# Designing an antibody Fv against RimI

Our target is the ribosomal protein S18 acetylase RimI: MQNARMQTTNTPRTASAADAAPISRSLARAFHDDPMMRWFFPDDASREESLVRYFTTLFTRQYVRNGVCELTGSAAAFWVPAEARDKAVPDAETVRELQDILGERAGLFGEAVEAAAAQPPREPHWYLAVIGADPAAQGRGQGAALLRSGLAKADAAGMPVRLESSKAANLPFYEHFGFTVGEELRLPGGGPALWSMWREPRPGADV

Our starting antibody Fv, numbered sequentially along each chain: VH: QVQLQESGPGLVAPSQSLSITCTVSGFSDDYYFVNWVRQPPGKGLEWLGMIDDDDNTYYNSALKSRLSISKDNSKSQVFLKMNSLHTDDTARYYCARGVGPFMAYWGQGTTVTVSS VL: DIVLTQSPASLSASVGETVTITCRASGNIGKRVAWYQQKQGKSPQLLVYYGGVLNDGVPSRFSGSGSGTQYSLKINSLQPDDFGSYYCQHYTPETSTFGGGTKLEIK

The two are predicted to dock like this:
Amino acid sequence: MQNARMQTTNTPRTASAADAAPISRSLARAFHDDPMMRWFFPDDASREESLVRYFTTLFTRQYVRNGVCELTGSAAAFWVPAEARDKAVPDAETVRELQDILGERAGLFGEAVEAAAAQPPREPHWYLAVIGADPAAQGRGQGAALLRSGLAKADAAGMPVRLESSKAANLPFYEHFGFTVGEELRLPGGGPALWSMWREPRPGADV
Amino acid sequence: QVQLQESGPGLVAPSQSLSITCTVSGFSDDYYFVNWVRQPPGKGLEWLGMIDDDDNTYYNSALKSRLSISKDNSKSQVFLKMNSLHTDDTARYYCARGVGPFMAYWGQGTTVTVSS
Amino acid sequence: DIVLTQSPASLSASVGETVTITCRASGNIGKRVAWYQQKQGKSPQLLVYYGGVLNDGVPSRFSGSGSGTQYSLKINSLQPDDFGSYYCQHYTPETSTFGGGTKLEIK
Repeated sequence: MQNARMQTTNTPRTASAADAAPISRSLARAFHDDPMMRWFFPDDASREESLVRYFTTLFTRQYVRNGVCELTGSAAAFWVPAEARDKAVPDAETVRELQDILGERAGLFGEAVEAAAAQPPREPHWYLAVIGADPAAQGRGQGAALLRSGLAKADAAGMPVRLESSKAANLPFYEHFGFTVGEELRLPGGGPALWSMWREPRPGADV
Repeated sequence: QVQLQESGPGLVAPSQSLSITCTVSGFSDDYYFVNWVRQPPGKGLEWLGMIDDDDNTYYNSALKSRLSISKDNSKSQVFLKMNSLHTDDTARYYCARGVGPFMAYWGQGTTVTVSS
Repeated sequence: DIVLTQSPASLSASVGETVTITCRASGNIGKRVAWYQQKQGKSPQLLVYYGGVLNDGVPSRFSGSGSGTQYSLKINSLQPDDFGSYYCQHYTPETSTFGGGTKLEIK
């Protein structure tokens, strides 16, 4: 393992709009082989560029001002605190940009969004919308550091946390941090599985 | 890609201690476990224990009193120590790695023979 | 502690046949089951995890299924390269255990 004090640190910091390019590039690489992203962006040749546009749009138009976004090294996480739920919804212009990026898959994406919106209400909670680390920098604990940072904030607020995992291989990772596997969900149009996960807050964990 | 390589003593006398080093190279996603598994000649796989990124260790309950797993992140090495060896501890010892406790990447293993 | 019982301990089958290997758990283990193939003289290789998700590069003729206490690995259209030993594994964030193994011989 490389010395963490050279160019990167495992101490997450709040992202600003100026971080959009490096965050988007790191997330595009992190999600390039993700089953859900392959389903939305099936063409290998264009997927990285499409993902850069996708995460740029999500970060700059949806999460940087209305959520809690953090980065460390070549990793980033986008969180939606319970009080930000209504403000973190994409506006019409953002939806149109996403539709342009998705192209022929925009219909399937819209169906997936509608299916998620039809889920039963849950009590107030934080939502982990995005977390990923550039594969070239993985194994340095950056994703885990981001997860710990956001979970500490949710715990301080006394709030549960929800996420959907797009990879079955990651379920034990989240379970280690106190998440329980809930329902298996299918993306519309014969898409891949997602796993809903829920975590109760941990009292007094910050020692 | 992710690679694991075990290095061990080969031949060890009964009652002595076994020390095996797993050198991990390559990168992987996120958070991961390094597991130790052994296989006596002609027999099945036996899980020994594992260590996570936070240095928490977990052991096979039947062997826990004799096992110690540790790591040195600066050298990308994980260590297995087993005390009070018996001839029954003769086996091929593997280290294996995954995002969780299932094992997507395996070393080639190293054979340890416990004999006087 | 969970105990896994694999059956059969060994079986022989011809190329092209379909076989099923069974793993029974002493208690409910949900979908936290993985399957491994070990060819003679080689390290084990992950085939299936989380009860039925294929590892990258594994042919779709392998499939895992089951719930509760009973789990199966099915191999359709056996190939000559499929002979070897197969192990089920139950895993949690804190522990792991293997079944006793099943030796598959191709006639």

Every structure and binding outcome here is a computational prediction, and none comes from an assay.

## The light-chain loops and heavy-chain CDR-H3

We begin with a variant that combines heavy-chain Phe27 to Val, light-chain Arg32 to Asn and light-chain Tyr50 to Met. It shows reduced predicted binding compared with the starting design. These mutations remove aromatic rings from CDR-H1 and CDR-L2 and a positive charge from CDR-L1. Neither antibody settles into a reliable pose on the target, so we have no contacts to explain the result. The starting sequence remains our working design.

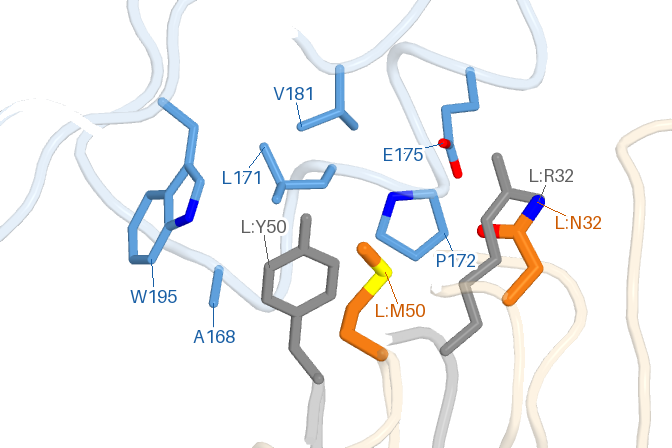
Light-chain Tyr50 to Met and Arg32 to Asn near target Leu171, Glu175, Val181 and Trp195, with old side chains in gray, new ones in orange and target residues in blue. Throughout, dashed lines are the polar contacts of just the one model drawn; the discussion ignores those that don't recur across predictions.

Next comes heavy-chain Gly100 to Ile, in CDR-H3. As far as predicted binding goes, it is detrimental. Isoleucine puts a branched side chain where there was none and restricts the backbone, but with the pose still uncertain we cannot say whether either matters. We keep the glycine.

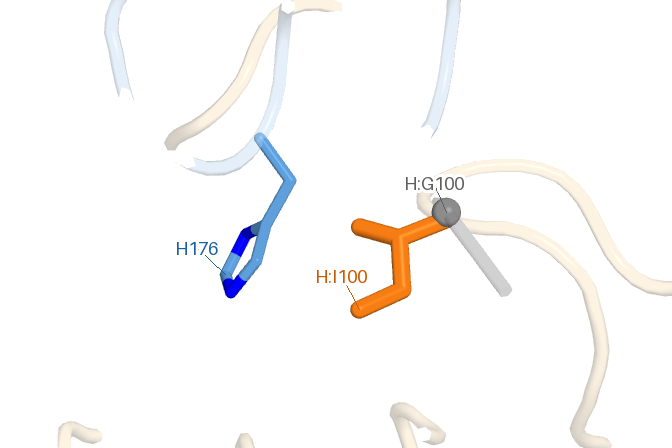
Heavy-chain Gly100 to Ile beside target His176, with the old binder superimposed on the new pose.

Now take light-chain Arg32 to His on its own. This variant's predicted affinity rises above that of the working design. With arginine the antibody has no dependable placement, whereas the histidine hydrogen bonds to target Glu175 and packs against it.

You might expect arginine to be the natural partner for a glutamate. A plausible reading is that the compact ring supplies both a hydrogen bond and a packing surface at the right distance from this helix. Light-chain His32 is carried forward.

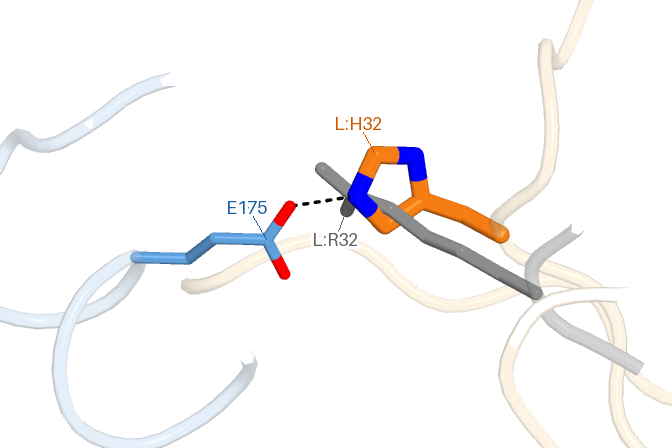
Light-chain Arg32 to His beside target Glu175.

We then combine heavy-chain Asn56 to Asp, heavy-chain Val99 to Leu and light-chain Gly51 to Ala. In the model, engagement of the target wanes. Of the original residues, only heavy-chain Val99 reaches the target, grazing its Ala169 and Phe173, and after the mutations the pose becomes uncertain again. A longer side chain may fit poorly there, but we cannot separate it from the other changes. None is kept.

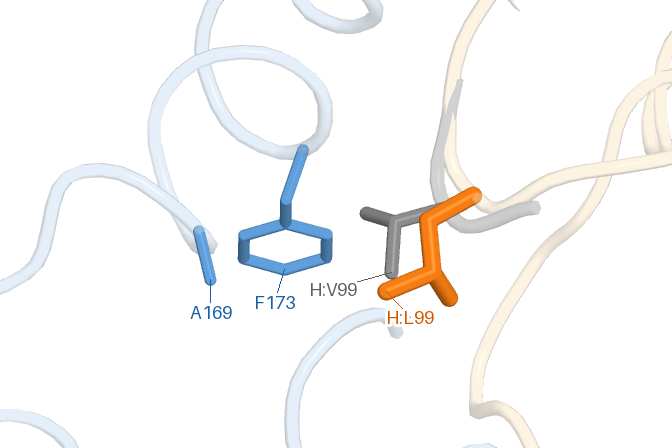
Heavy-chain Val99 to Leu near target Ala169 and Phe173.

Our next variant brings together heavy-chain Asn56 to Asp, heavy-chain Phe102 to Leu and light-chain Thr95 to Ser. The prediction is a probable improvement in binding. Heavy-chain position 56, in CDR-H2, and light-chain position 95, in CDR-L3, make no lasting contact before or after.

In CDR-H3, heavy-chain Leu102 packs against target Pro172 as the phenylalanine did, and heavy-chain Val99 now joins it there. Perhaps the smaller leucine lets the loop close around the proline's nonpolar ring, although no variant tests that mutation alone. All three enter the working design.

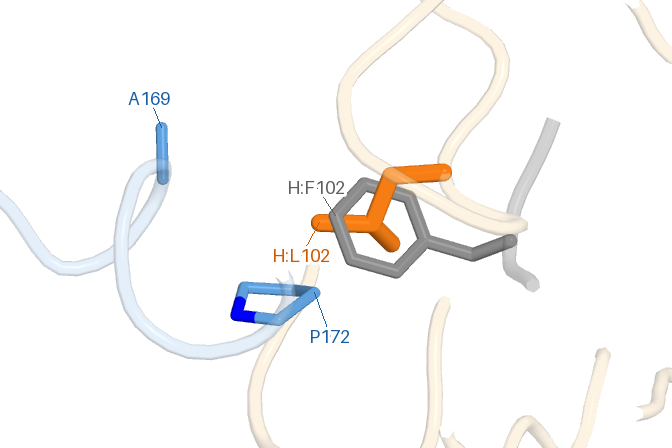
Heavy-chain Phe102 to Leu near target Ala169 and Pro172.

## Around target His176

Let's try heavy-chain Gly100 to Ile in this new background. The variant shows sharply reduced predicted binding. The glycine has no steady contact with the target, and the isoleucine packs against target His176. But the pose shifts, and heavy-chain Asp52 loses its hydrogen bond to that same histidine.

So a new contact can come at a price. The likely explanation is that this loop needs glycine's small size or flexibility to sit properly against the helix. We leave the working design as it is.

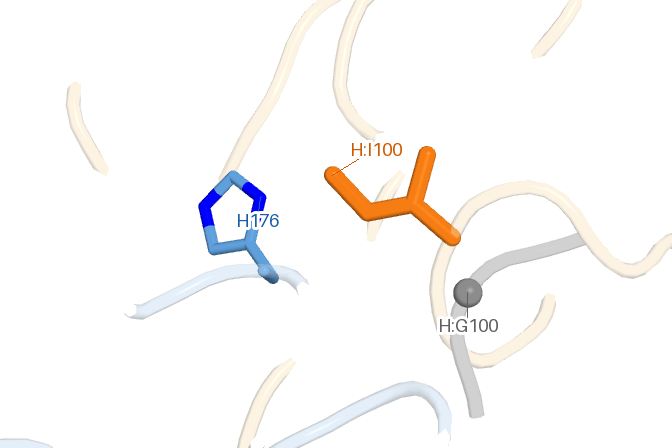
Heavy-chain Gly100 to Ile next to target His176.

What about heavy-chain Phe33 to Glu, in CDR-H1? For binding, it is predicted to be strongly detrimental. The phenylalanine packs against target His176, and with glutamate in its place the antibody no longer finds a reliable pose. A carboxylate can pair with histidine in principle, but this spot appears to need the broad, nonpolar face of a ring. The phenylalanine stays.

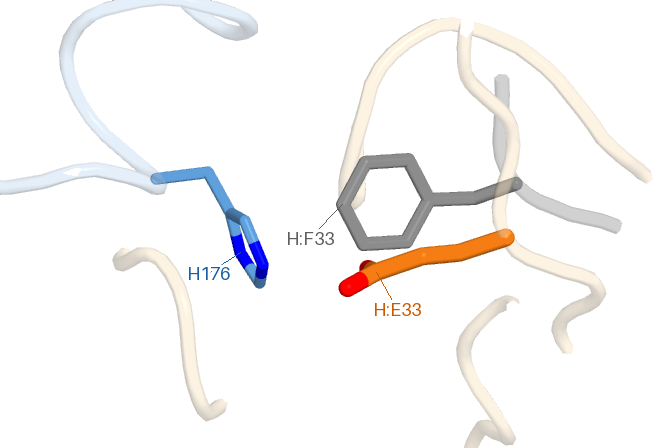
Heavy-chain Phe33 to Glu next to target His176.

Now we make three heavy-chain mutations in CDR-H3: Val99 to Leu, Gly100 to Ile and Ala104 to Tyr. Predicted affinity sinks far below that of the working design. Valine packs against both Pro172 and Phe173 of the target, while leucine keeps only Phe173. The isoleucine again meets target His176, and the tyrosine just brushes target Ala169, where alanine made no steady contact.

Each mutation adds bulk and the pose moves, which suggests that the loop has become too crowded for this surface. We discard the set.

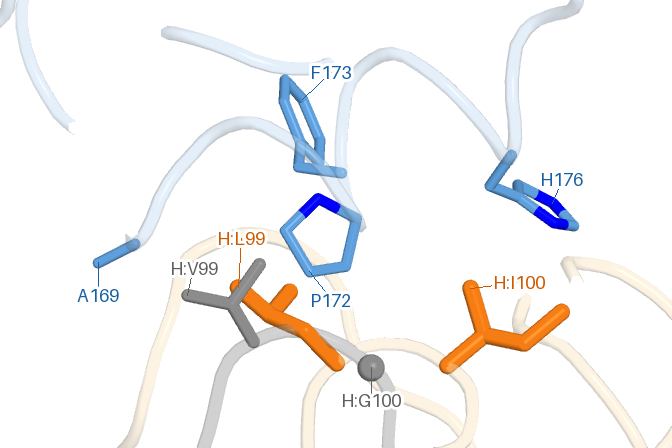
Heavy-chain Val99 to Leu and Gly100 to Ile near target Ala169, Pro172, Phe173 and His176.

## CDR-L1, CDR-L2 and the target's strands

We turn to light-chain Gly30 to Asn, in CDR-L1. Modelled engagement of the target intensifies. Neither residue makes a lasting contact with the target, so direct contacts do not explain the gain. The pose does shift, and the asparagine may act indirectly by changing the shapes the loop prefers. Light-chain Asn30 joins the working design.

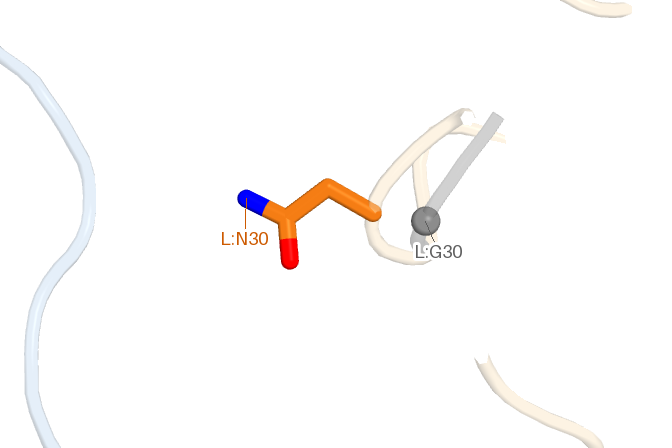
Light-chain Gly30 to Asn, with no target residue close enough to be drawn.

Next we pair light-chain Tyr50 to Trp with light-chain Gly52 to Asp, both in CDR-L2. The model points to a probable improvement in binding. The tyrosine packs against target Leu171. Tryptophan keeps that contact and extends to Val181 and Trp195 on the target's strands, while the aspartate, like the glycine it replaces, has no steady partner.

Elsewhere, light-chain Lys31 gains a salt bridge with target Glu184, and heavy-chain Asp30 comes to rest against target Gly143. The larger ring plausibly covers this hydrophobic patch more completely, though we cannot exclude a contribution from the aspartate. We carry both mutations forward.

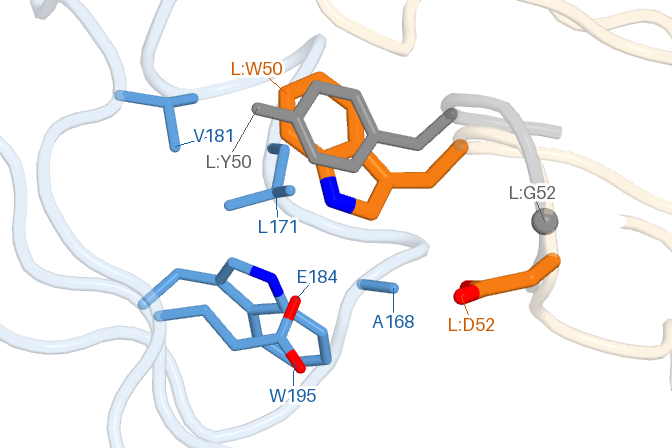
Light-chain Tyr50 to Trp and Gly52 to Asp near target Leu171, Val181, Glu184 and Trp195.

Then comes light-chain Lys31 to Gly. This variant shows reduced predicted binding. Lysine's long, positively charged side chain reaches target Glu184, and glycine leaves no steady contact at all. Because this mutation comes alone, it is reasonable evidence that the salt bridge helps, although glycine may also loosen the loop. We retain the lysine.

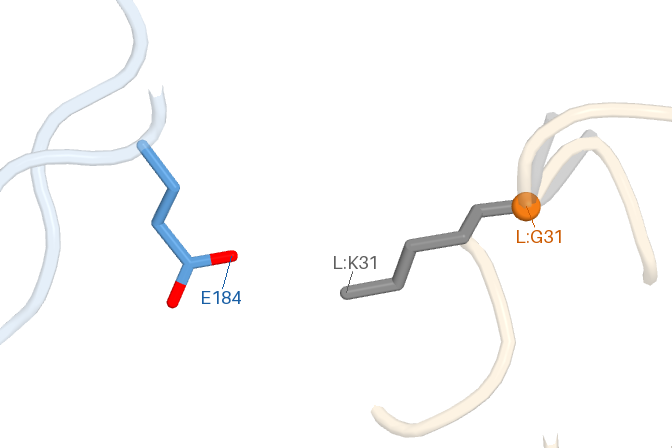
Light-chain Lys31 to Gly near target Glu184.

## CDR-H3 and CDR-L2 along the target helix

Consider heavy-chain Val99 to Leu together with heavy-chain Gly100 to Ile. As far as computed binding goes, the pair is detrimental. Leucine again holds on to target Phe173 and gives up target Pro172. Isoleucine now packs against that proline as well as target His176, which the glycine did not do. The proline still has a partner, then, but the bulkier loop apparently fits less well. The working design is unchanged.

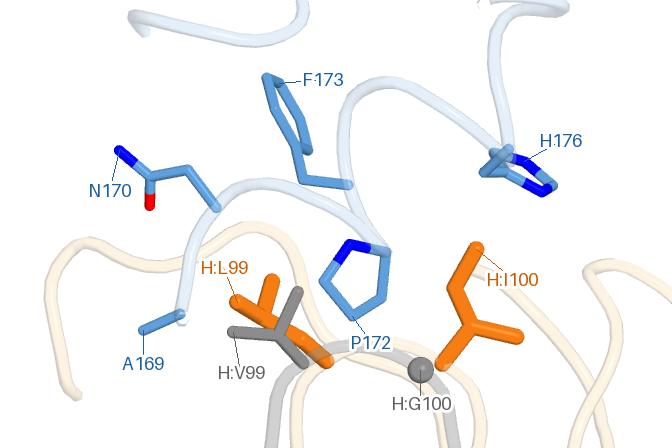
Heavy-chain Val99 to Leu and Gly100 to Ile near target Asn170, Pro172, Phe173 and His176.

Now we combine heavy-chain Gly100 to Ile with light-chain Trp50 to Tyr. The variant's predicted affinity falls well below the working design's. Isoleucine adds packing against target Pro172 and His176. Tyrosine keeps target Leu171 and Val181 but loses target Trp195, and light-chain Tyr49 gains a hydrogen bond to the backbone of target Ala169.

The new contacts evidently do not make up for what is lost. Either mutation could contribute, and we keep neither.

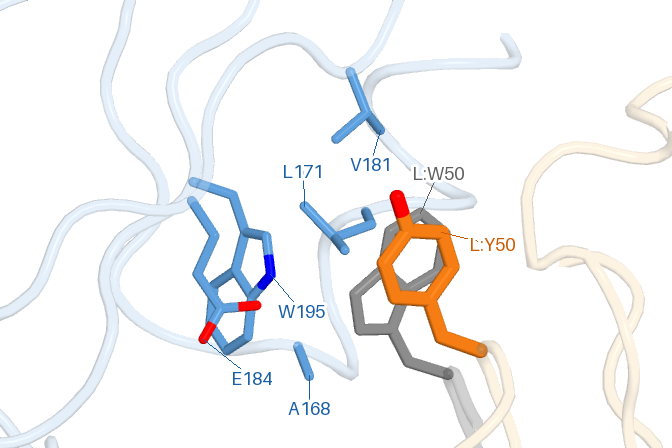
Light-chain Trp50 to Tyr near target Leu171, Val181 and Trp195.

We also try heavy-chain Val99 to Leu with light-chain Trp50 to Tyr. In the prediction, engagement of the target weakens. Here leucine packs against target Asn170, giving up the valine's contacts with target Pro172 and Phe173. Tyrosine again falls short of target Trp195, and light-chain Tyr49 makes the same backbone hydrogen bond. Both mutations sacrifice nonpolar packing, which is a plausible reason for the decline, though their shares are unknown. The working design stands.

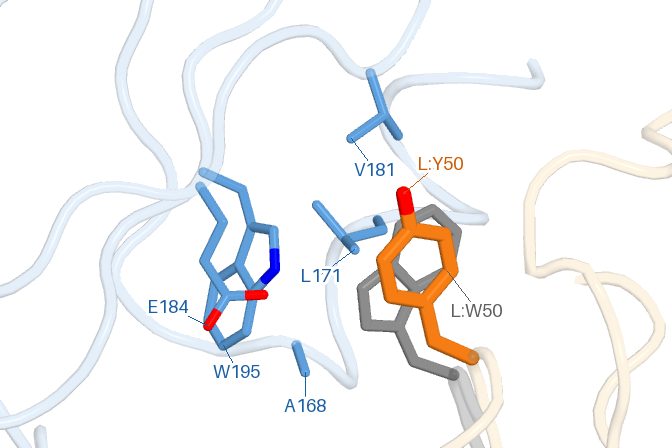
Light-chain Trp50 to Tyr beside target Ala168, Leu171, Val181 and Trp195.

## What RimI wants from a binder

Our best design overall carries heavy-chain Asp56 and Leu102, with light-chain Asn30, His32, Trp50, Asp52 and Ser95. Its predicted binding is far better than that of the start, and its modelled interface is confident.

Here is its sequence: VH: QVQLQESGPGLVAPSQSLSITCTVSGFSDDYYFVNWVRQPPGKGLEWLGMIDDDDDTYYNSALKSRLSISKDNSKSQVFLKMNSLHTDDTARYYCARGVGPLMAYWGQGTTVTVSS VL: DIVLTQSPASLSASVGETVTITCRASGNINKHVAWYQQKQGKSPQLLVYWGDVLNDGVPSRFSGSGSGTQYSLKINSLQPDDFGSYYCQHYTPESSTFGGGTKLEIK

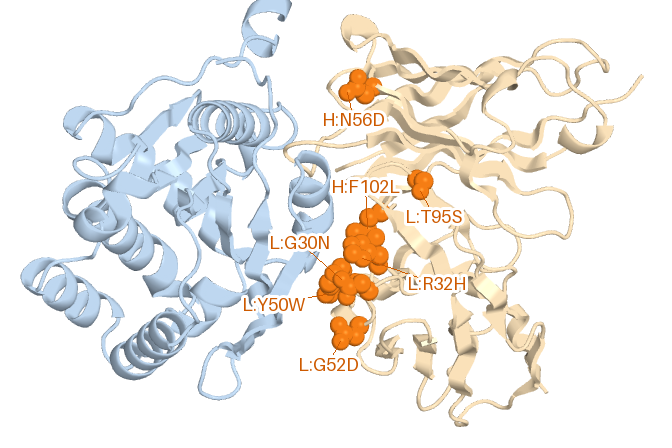
The whole final complex, with the target in pale blue, the binder in pale orange and the side chains that differ from the start as orange spheres.

The predictions favor a close fit along the target helix from Ala168 to His176. On the heavy chain, that means compact hydrophobic residues, Val99 and Leu102, against target Pro172, an aromatic Phe33 against target His176, and glycine at position 100. On the light chain, it means His32 hydrogen bonding to target Glu175. Toward the strands, they favor a large ring at light-chain 50, spanning target Leu171, Val181 and Trp195, and a positive charge at light-chain 31 for target Glu184.

Other modelled contacts are never tested by mutation. Heavy-chain Asp30 hydrogen bonds to the target backbone from Gly141 to Ala144, and heavy-chain Asp54 forms a salt bridge with target Arg148. Heavy-chain Tyr31 and Asp52 pack against target His176, light-chain Tyr49 and Val53 against target Ala168, and light-chain Pro93 against target Glu175.

The predictions argue against isoleucine at heavy-chain 100, glutamate at heavy-chain 33 and glycine at light-chain 31. Less firmly, since these mutations only appear in combinations, they discourage leucine at heavy-chain 99 and a return to tyrosine at light-chain 50. They favor keeping CDR-H3 compact, even where a larger side chain would add a contact.